The target is RayT, a REP element-mobilizing transposase from Tenacibaculum. The site is a patch of exposed strands with neighbouring loops and helices, where aromatic side chains lie beside positively charged ones.

Target sequence: MNETKLVKKSKSVYHFVLVTKSWGNQIPLNWQHIIIAEALNYCVVKEGLIIKGYWLKEKRLYLIIESIPSKLNYVLNVFAKQILKEIHEYNKLNNEFLASDMNSIIFNELFYKFPLYNQYIIKLITGKKVMFPYYNPHLVRLKDEINNYNYCSAIDYSGAIGPVIVQTN

The starting design is a 64-residue minibinder: VRFFRFDDDDDTDDAIFRLNIQFEELIEMVEDASSSGSSGSASLEYLELALELLEKEYKKVMER

Backbone model:
């Protein structure tokens, strides 16, 4: 049986690191966090996006989502469109992004997108145990940073309610 | 860009951990380029190549 056919019919889990482009240079960090978190929640509520984990840092969003492969680009563009709407409201900026390919251009105007490979980050933001055979001070600092961050799904996996709607199970 | 290659004798946990540090350092360089409002697309192309090479190292480690 063709595995590609099965993947098209079932949800896949995607692990991204999104890096904000220059649009964030003129927006205070606290407003950037609010804008991005509200855009993620819009996608959850309006488009049924399933967020398994996230960690929203200064210029960087670690994001773990479930989506049907054929809908991924659409949902990413809905996310980007919502961010653009919120930026316009904040800065009164004219929304003048020129689009020759609406889906591709809009998201790519806001973010660089890379695969998230760091298994320790993936585990920590999805409530899984991280085991290491000896004292590792870098790992201890990573755990502390994640567990004390306001915009991280570690909050949700600990049983509290964070600013972004996360499916913890 | 510094590129970590693991030795076949390296402990898998240590190799993965060092690769993760290199990945985070490369992402930080992308952030720095992006924050400057950079017209340095050549810099970003180089970083994308470095990330691709790092992905190959991850796959090698994960397959043993």
């Amino acid at each position: 049986m063709n595995e590609t056919k099965l993947v098209k019919k079932s949800k896949s889990v995607y692990h991204f690191v999104l890096v904000t482009k220059s649009w964030g240079n003129q927006i205070p960090l606290n407003w950037q966090h609010i804008i991005i978190a509200e855009a993620l929640n819009y996608c959850v509520v309006k488009e049924g996006l399933i967020i398994k984990g996230y960690w929203l840092k200064e210029k960087r969003l670690y994001l773990i989502i479930e989506s049907i492969p054929s809908k991924l680009n659409y949902v990413l563009n809905v996310f980007a469109k919502q961010i653009l709407k919120e930026i316009h409201e904040y800065n009164k900026l004219n929304n003048e992004f020129l689009a020759s390919d609406m889906n591709s251009i809009i998201f790519n105007e806001l973010f660089y997108k890379f695969p998230l490979y760091n298994q320790y980050i993936i585990k920590l933001i999805t409530g899984k145990k991280v085991m290491f055979p000896y004292y590792n001070p870098h790992l201890v600092r990573l755990k502390d940073e994640i567990n004390n961050y306001n915009y991280c799904s570690a909050i949700d996996y600990s049983g509290a309610i964070g600013p972004v709607i996360v499916q913890t199970n | 860009v510094r590129f970590f290659r693991f030795d076949d004798d390296d402990d898998t946990d240590d190799a993965i951990f060092r690769l993760n540090i290199q990945f985070e350092e490369l992402i930080e360089m992308v952030e720095d380029a992006s924050s400057s409002g950079s017209s340095g697309s050549a810099s970003l192309e180089y970083l994308e190549l470095a990330l691709e090479l790092l992905e190959k190292e991850y796959k090698k480690v994960m397959e043993r």

All structures and outcomes here come from computational prediction, and none has been confirmed by experiment.

At the start, the binder's first helix runs across target Arg60, Tyr62 and Asn118, while its second lies against target Tyr112, Phe114 and Tyr117. Mutations always refer to the binder, and each round is built on, and compared with, the best design so far.

## Round 1: positions 20 and 30

Asn20→Phe + Val30→Arg changes two residues on the first helix. Asn20 hydrogen-bonds to target Asn118, and Val30 rests against target Val19, Tyr112 and Phe114.

The pair scores below the starting design. It has no reliably predicted placement, so the reason is an inference: one mutation removes a polar contact, and the other brings a charge into a hydrophobic patch.

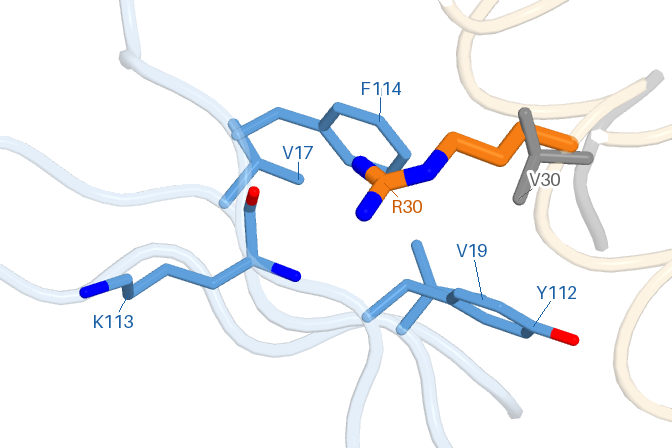
Val30→Arg laid onto the earlier pose, with the old side chain gray, the new one orange, and target residues including Val19, Tyr112 and Phe114 blue. Throughout, dashed lines are the polar contacts of just the one model drawn; the text follows the consensus of the predictions, so the two can differ.

## Round 2: positions 20 and 37

Asn20→Lys + Gly37→Ser again replaces the partner of target Asn118, along with a loop glycine that makes no consistent contact.

The predicted loss is large, and the binder's position becomes uncertain. Lysine may be too long for the asparagine's place, or the loop may need glycine's flexibility.

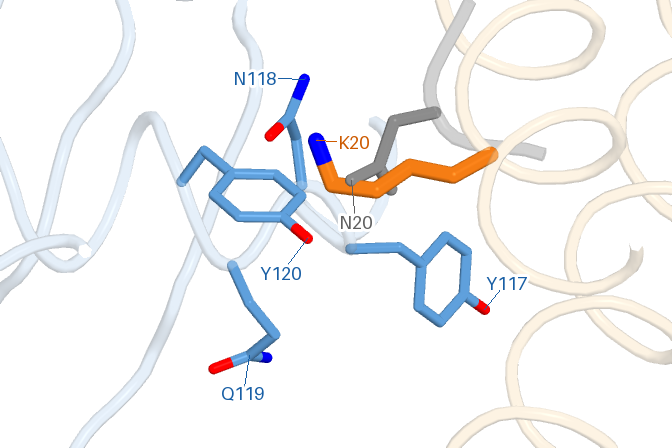
Asn20→Lys overlaid on the earlier pose, near target Tyr117, Asn118, Gln119 and Tyr120.

## Round 3: positions 14, 24 and 27

Next comes Asp14→Leu + Glu24→Trp + Ile27→Ser. Asp14 hydrogen-bonds to target Tyr134. Glu24 forms a salt bridge with target Arg60 and a hydrogen bond with target Tyr62, while Ile27 sits against target Val17, Arg60 and Phe114.

This combination scores far below the start, with no dependable pose. Removing two acidic contacts and a hydrophobic one together probably leaves the first helix poorly anchored.

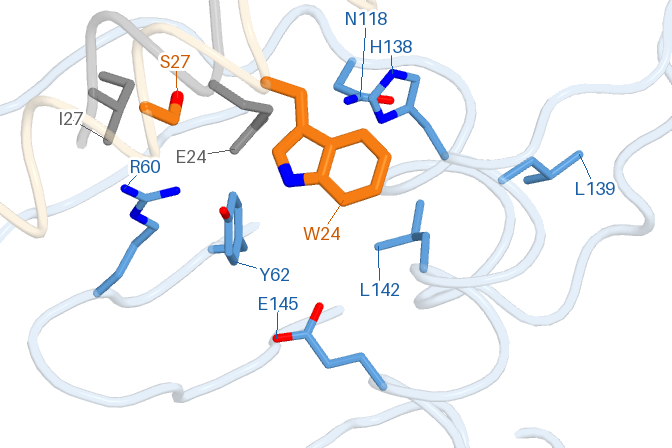
Glu24→Trp + Ile27→Ser, shown with target residues including Arg60, Tyr62, Asn118 and His138.

## Round 4: positions 34 and 55

Ser34→Ile + Glu55→Ile alters both helices. On the first, Ser34 hydrogen-bonds to the backbone of target Thr20 and touches target Tyr112. On the second, Glu55 hydrogen-bonds to target Tyr117.

The change is predicted to be advantageous, and both mutations carry forward. Ile34 nestles against target Lys21, Ser22 and Tyr112, with a backbone hydrogen bond to target Asn25. Ile55 meets target Pro115 and Tyr117. Added nonpolar surface plausibly outweighs the old hydrogen bonds and some packing lost by binder Phe23 and Val30, though neither isoleucine can be credited alone.

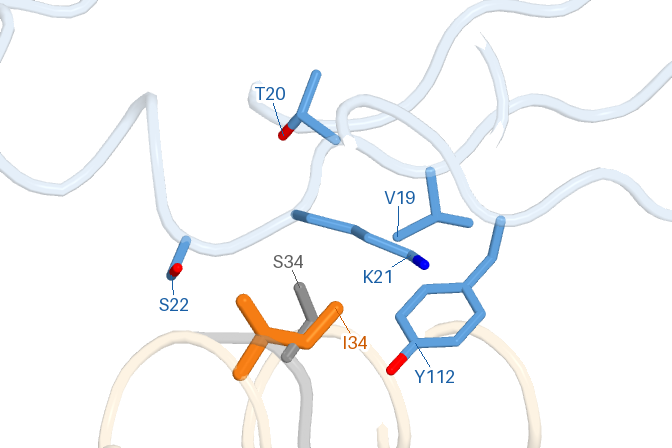
Ser34→Ile among target Val19, Thr20, Lys21, Ser22 and Tyr112.

## Round 5: positions 14, 20 and 35

Asp14→Phe + Asn20→His + Ser35→Asn replaces the hydrogen-bond partners of target Tyr134 and Asn118, plus a serine that grazes target Asn25 and Lys59.

The result is a large predicted loss. The modelled complex is too uncertain to read, but giving up both original hydrogen bonds is a possible cause.

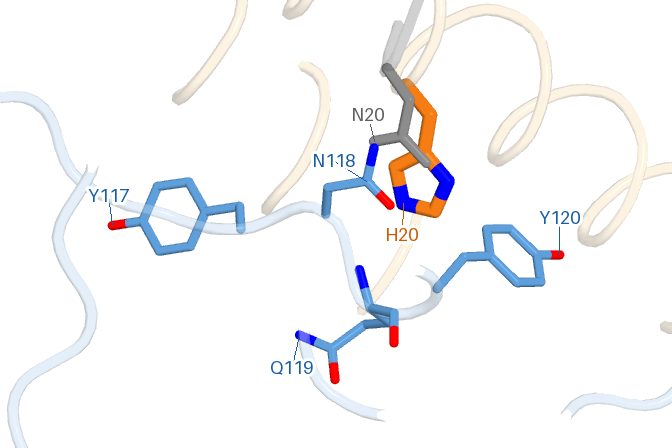
Asn20→His beside target Tyr117, Asn118, Gln119 and Tyr120.

## Round 6: positions 27, 28 and 59

In Ile27→Leu + Glu28→Asp + Lys59→Glu, the isoleucine starts out against target Val19, Arg60 and Phe114. Binder Glu28 only brushes target Arg60, and binder Lys59 hardly reaches target Tyr117.

This variant scores above the best design so far and replaces it. Leu27 retains contact with target Arg60 and Phe114, and Asp28 adds a salt bridge to that arginine. Glu59 leans on and hydrogen-bonds to target Tyr117, which binder Ile55 lets go. The two new polar contacts are a likely source of the gain, with three binder carboxylates now around one target arginine.

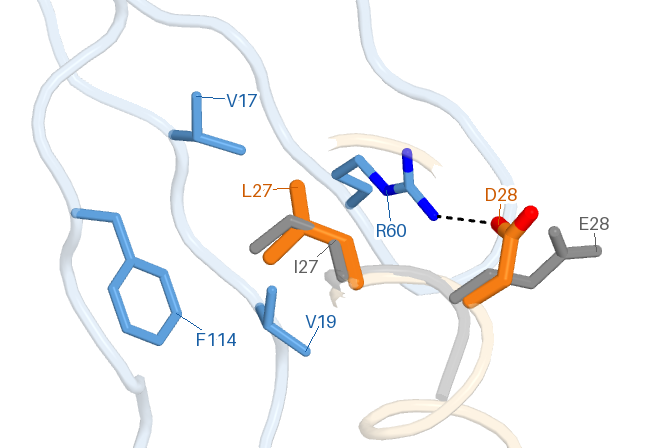
Ile27→Leu + Glu28→Asp with target Val17, Val19, Arg60 and Phe114.

## Round 7: positions 17, 20 and 51

The mutations are Phe17→His + Asn20→His + Leu51→Met. Phe17 lies against target Tyr120, Asn136 and His138, Asn20 hydrogen-bonds to target Asn118, and Leu51 touches target Phe114.

Together they are predicted to be damaging. His17 makes only glancing contact, His20 touches target Asn118 and Tyr120 without the hydrogen bond, and Met51 stays on target Phe114. Binder Glu48 gains a hydrogen bond to target Tyr112, while binder Glu59 loses its packing against target Tyr117. These mixed changes single out no cause.

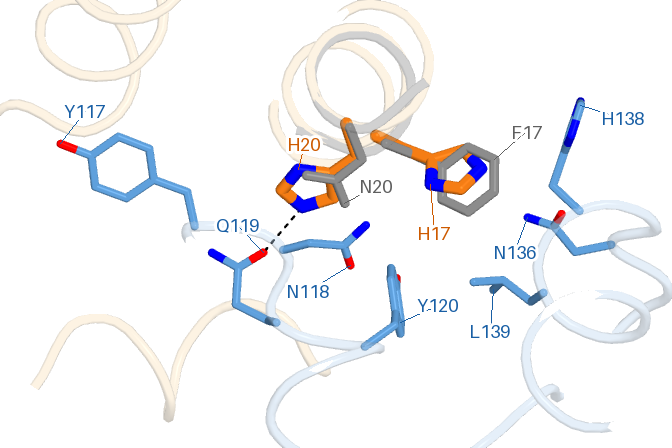
Asn20→His + Phe17→His near target Asn118, Tyr120, Asn136 and His138.

## Round 8: positions 21 and 34

Ile21→Phe + Ile34→Arg swaps two first-helix isoleucines, one touching target His138 and the other target Lys21, Ser22 and Tyr112.

The variant scores far below the best design so far and cannot be placed with confidence. Arginine may be repelled by target Lys21, and the phenyl ring may crowd target His138.

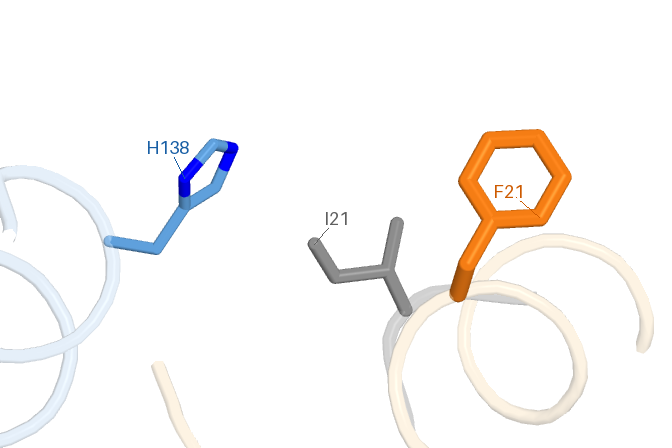
Ile21→Phe superimposed on the earlier pose beside target His138.

## Round 9: positions 17, 23 and 62

Phe17→Ser + Phe23→Val + Met62→Phe involves three packing residues. Phe17 contacts target Tyr120, Asn136 and His138, Phe23 contacts target Phe114, and Met62 contacts target Tyr117.

A large predicted loss follows. The binder shifts, Ser17 just skims target Tyr120, and neither Val23 nor Phe62 holds a lasting contact. Lost packing against target Phe114 and Tyr117 may be responsible.

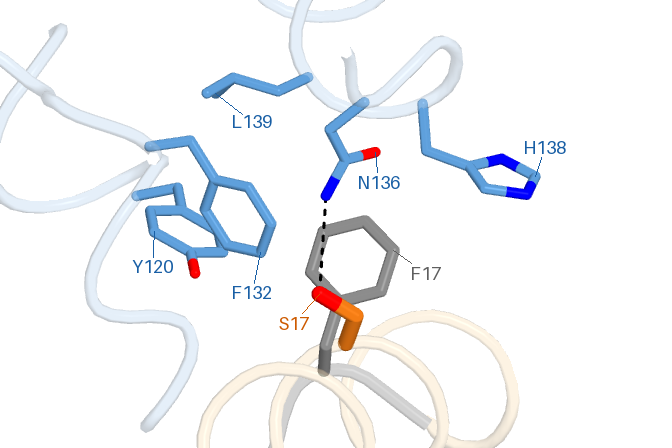
Phe17→Ser with target Tyr120, Phe132, Asn136, His138 and Leu139.

## Round 10: positions 24 and 55

Glu24→Arg + Ile55→Val changes the glutamate that links target Arg60 and Tyr62, and the isoleucine resting on target Pro115.

This is predicted to be severely damaging, and no trustworthy pose emerges. Charge reversal beside target Arg60 is the likelier culprit, although the smaller valine may contribute.

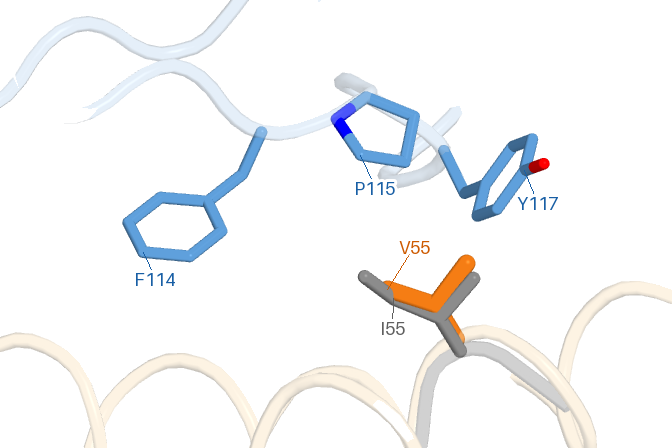
Ile55→Val laid onto the earlier pose, with target Phe114, Pro115 and Tyr117.

## Round 11: positions 20, 24 and 27

Asn20→Trp + Glu24→Leu + Leu27→Asp runs along one face of the first helix. Asn20 engages target Asn118, Glu24 target Arg60 and Tyr62, and Leu27 target Arg60 and Phe114.

The trio scores far below the best design so far, with its placement unresolved. Leucine cannot supply the salt bridge, and aspartate probably suits the neighbouring aromatic ring poorly.

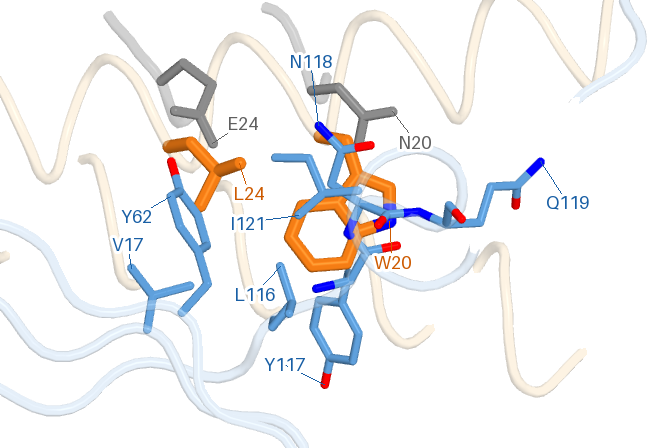
Asn20→Trp + Glu24→Leu overlaid on the earlier pose, near target Val17, Tyr62, Tyr117 and Asn118.

## Round 12: positions 16, 24 and 34

Here the set is Ile16→Tyr + Glu24→Val + Ile34→His. Ile16 lightly touches target Gln119, Glu24 pairs with target Arg60 and Tyr62, and Ile34 sits by target Lys21, Ser22 and Tyr112.

The predicted loss is large, and no clear binding geometry remains. The missing carboxylate at 24 is again a suspect, as is the more polar side chain at 34.

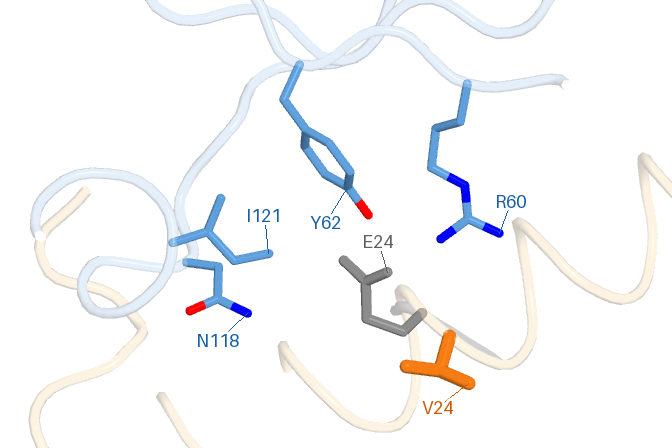
Glu24→Val placed on the earlier pose among target Arg60, Tyr62, Asn118 and Ile121.

## Round 13: positions 28, 35 and 58

With Asp28→Tyr + Ser35→Asn + Tyr58→Met, the contacts involved are Asp28's salt bridge to target Arg60, Ser35's faint touch on target Asn25 and Lys59, and Tyr58's packing against target Tyr117.

The combination is predicted to be highly damaging. Its contacts cannot be read reliably, but losing both a charge pair and a ring-to-ring contact could account for that outcome.

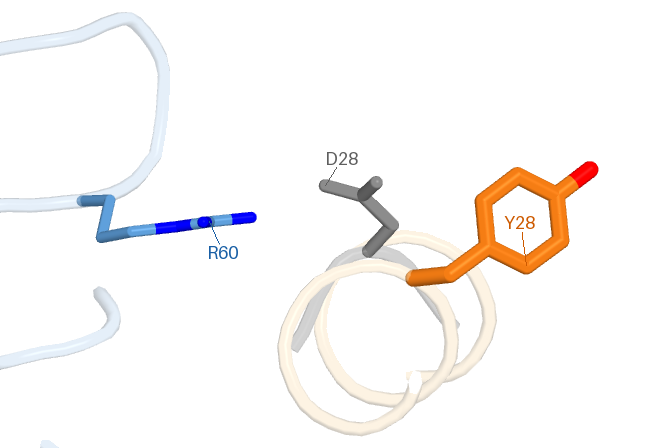
Asp28→Tyr superimposed on the earlier pose next to target Arg60.

## Round 14: positions 23, 27 and 59

Phe23→Leu + Leu27→Phe + Glu59→Ile exchanges two side chains that touch target Phe114 and replaces a hydrogen-bond partner of target Tyr117.

It scores far below the best design so far. Phe27 reaches target Val17, Arg60 and Phe114, but Leu23 loses steady contact and Ile59 scarcely meets target Tyr117. Binder Ile34 also slips off target Ser22. New contacts from binder Ile55 and Tyr58 to target Tyr117 apparently fail to compensate.

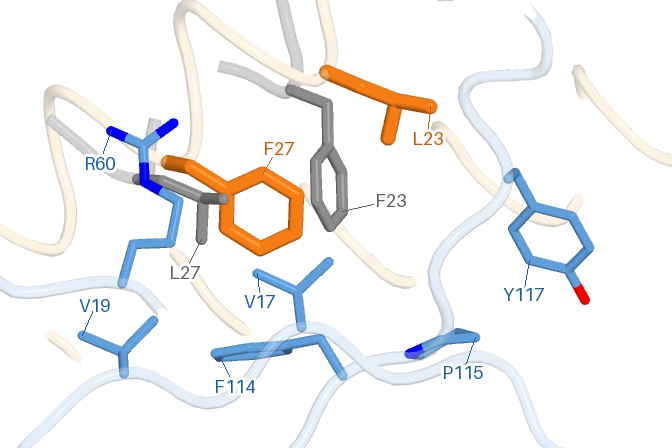
Leu27→Phe + Phe23→Leu with target residues including Val17, Arg60, Phe114 and Tyr117.

## Round 15: positions 24, 31 and 55

Glu24→Arg + Glu31→His + Ile55→Val repeats round 10's mutations, facing target Arg60, Tyr62 and Pro115, and adds one at Glu31, which touches target Lys59 and forms a salt bridge with target Arg60.

Again there is a large predicted loss without a credible pose. Removing two acids and adding a positive charge probably spoils the match to this basic patch.

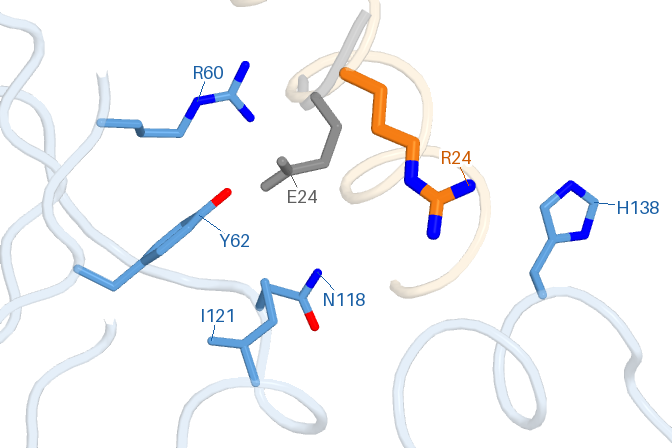
Glu24→Arg laid onto the earlier pose, near target Arg60, Tyr62, Asn118 and His138.

## Round 16: positions 17, 35 and 48

Phe17→Asp + Ser35→Glu + Glu48→Leu spans both helices. Phe17 lies against target Tyr120, Asn136 and His138, Ser35 grazes target Asn25 and Lys59, and Glu48 touches target Tyr112.

The outcome is a predicted gain, and all three are kept. Glu35 forms a salt bridge with target Lys59, Leu48 gives target Tyr112 a nonpolar neighbour, and binder Ile55 picks up target Phe114. These additions seem to outweigh the costs: Asp17 only skims the target, binder Asn20 loses its hydrogen bond, and binder Glu31 leaves target Lys59. In this setting, the ring at 17 is dispensable.

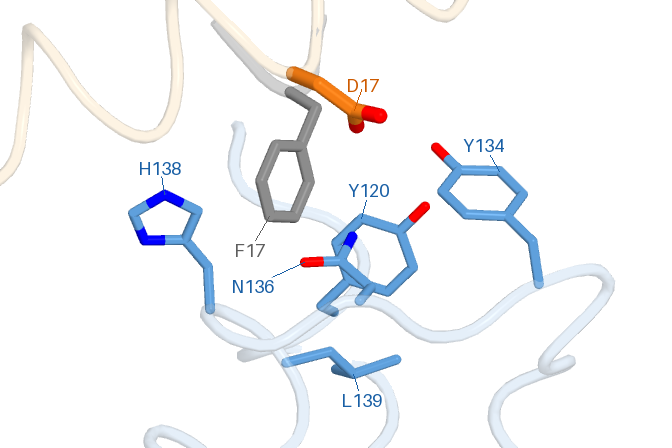
Phe17→Asp with target Tyr120, Tyr134, Asn136, His138 and Leu139.

## Round 17: positions 13, 20 and 62

In Asp13→Glu + Asn20→Asp + Met62→Leu, Asp13 has no regular partner, Asn20 touches target Asn118, and Met62 touches target Tyr117.

The set is predicted to be tolerated, scoring about level, and is not carried forward. Asp20 and Leu62 keep the same partners and Glu13 remains free, which fits the unchanged result.

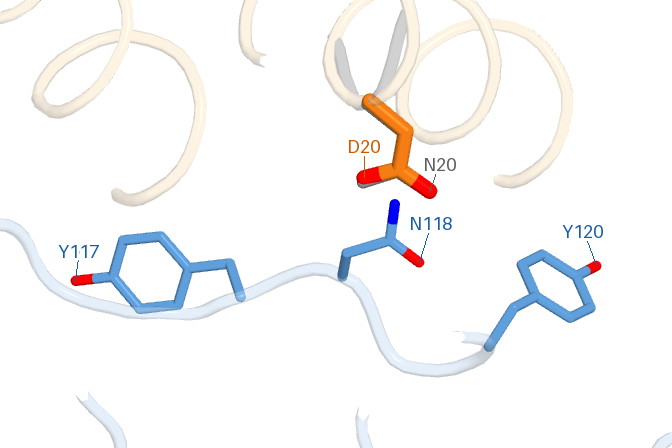
Asn20→Asp beside target Tyr117, Asn118 and Tyr120.

## The overall best design

The design from round 16, which also carries the mutations of rounds 4 and 6, scores far above the start and has a confidently predicted interface.

Final sequence: VRFFRFDDDDDTDDAIDRLNIQFEELLDMVEDAIESGSSGSASLEYLLLALELLIKEYEKVMER

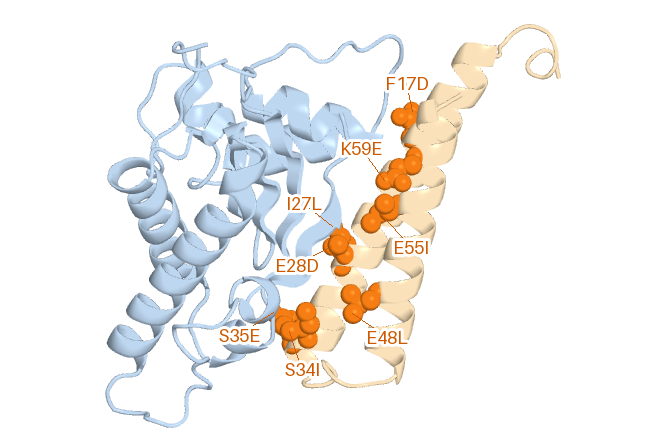
The whole final complex, with the target pale blue, the binder pale orange, and side chains that differ from the start as orange spheres.

## What this target wants

Every round combines mutations, so preferences at single positions are inferences. The predictions favor an acidic face on the first helix: binder Glu24, Asp28 and Glu31 surround target Arg60, and Glu35 pairs with target Lys59. Glu24 also hydrogen-bonds to target Tyr62, and every variant replacing it shows a large predicted loss.

Beside those charges, they favor hydrophobic cover for the target's rings. Binder Phe23, Leu27, Leu51 and Ile55 gather on target Phe114, while Ile34 and Leu48 meet target Tyr112. Target Tyr117 is served by binder Tyr58, a hydrogen-bonding Glu59, and methionine or leucine at 62.

At binder position 20, compact asparagine or aspartate is favored, and larger residues appear only in losing variants. Position 17 need not be aromatic. For predicted binding, avoid removing or reversing the acids around target Arg60, putting polar residues at binder position 27, or placing arginine at binder positions 30 and 34.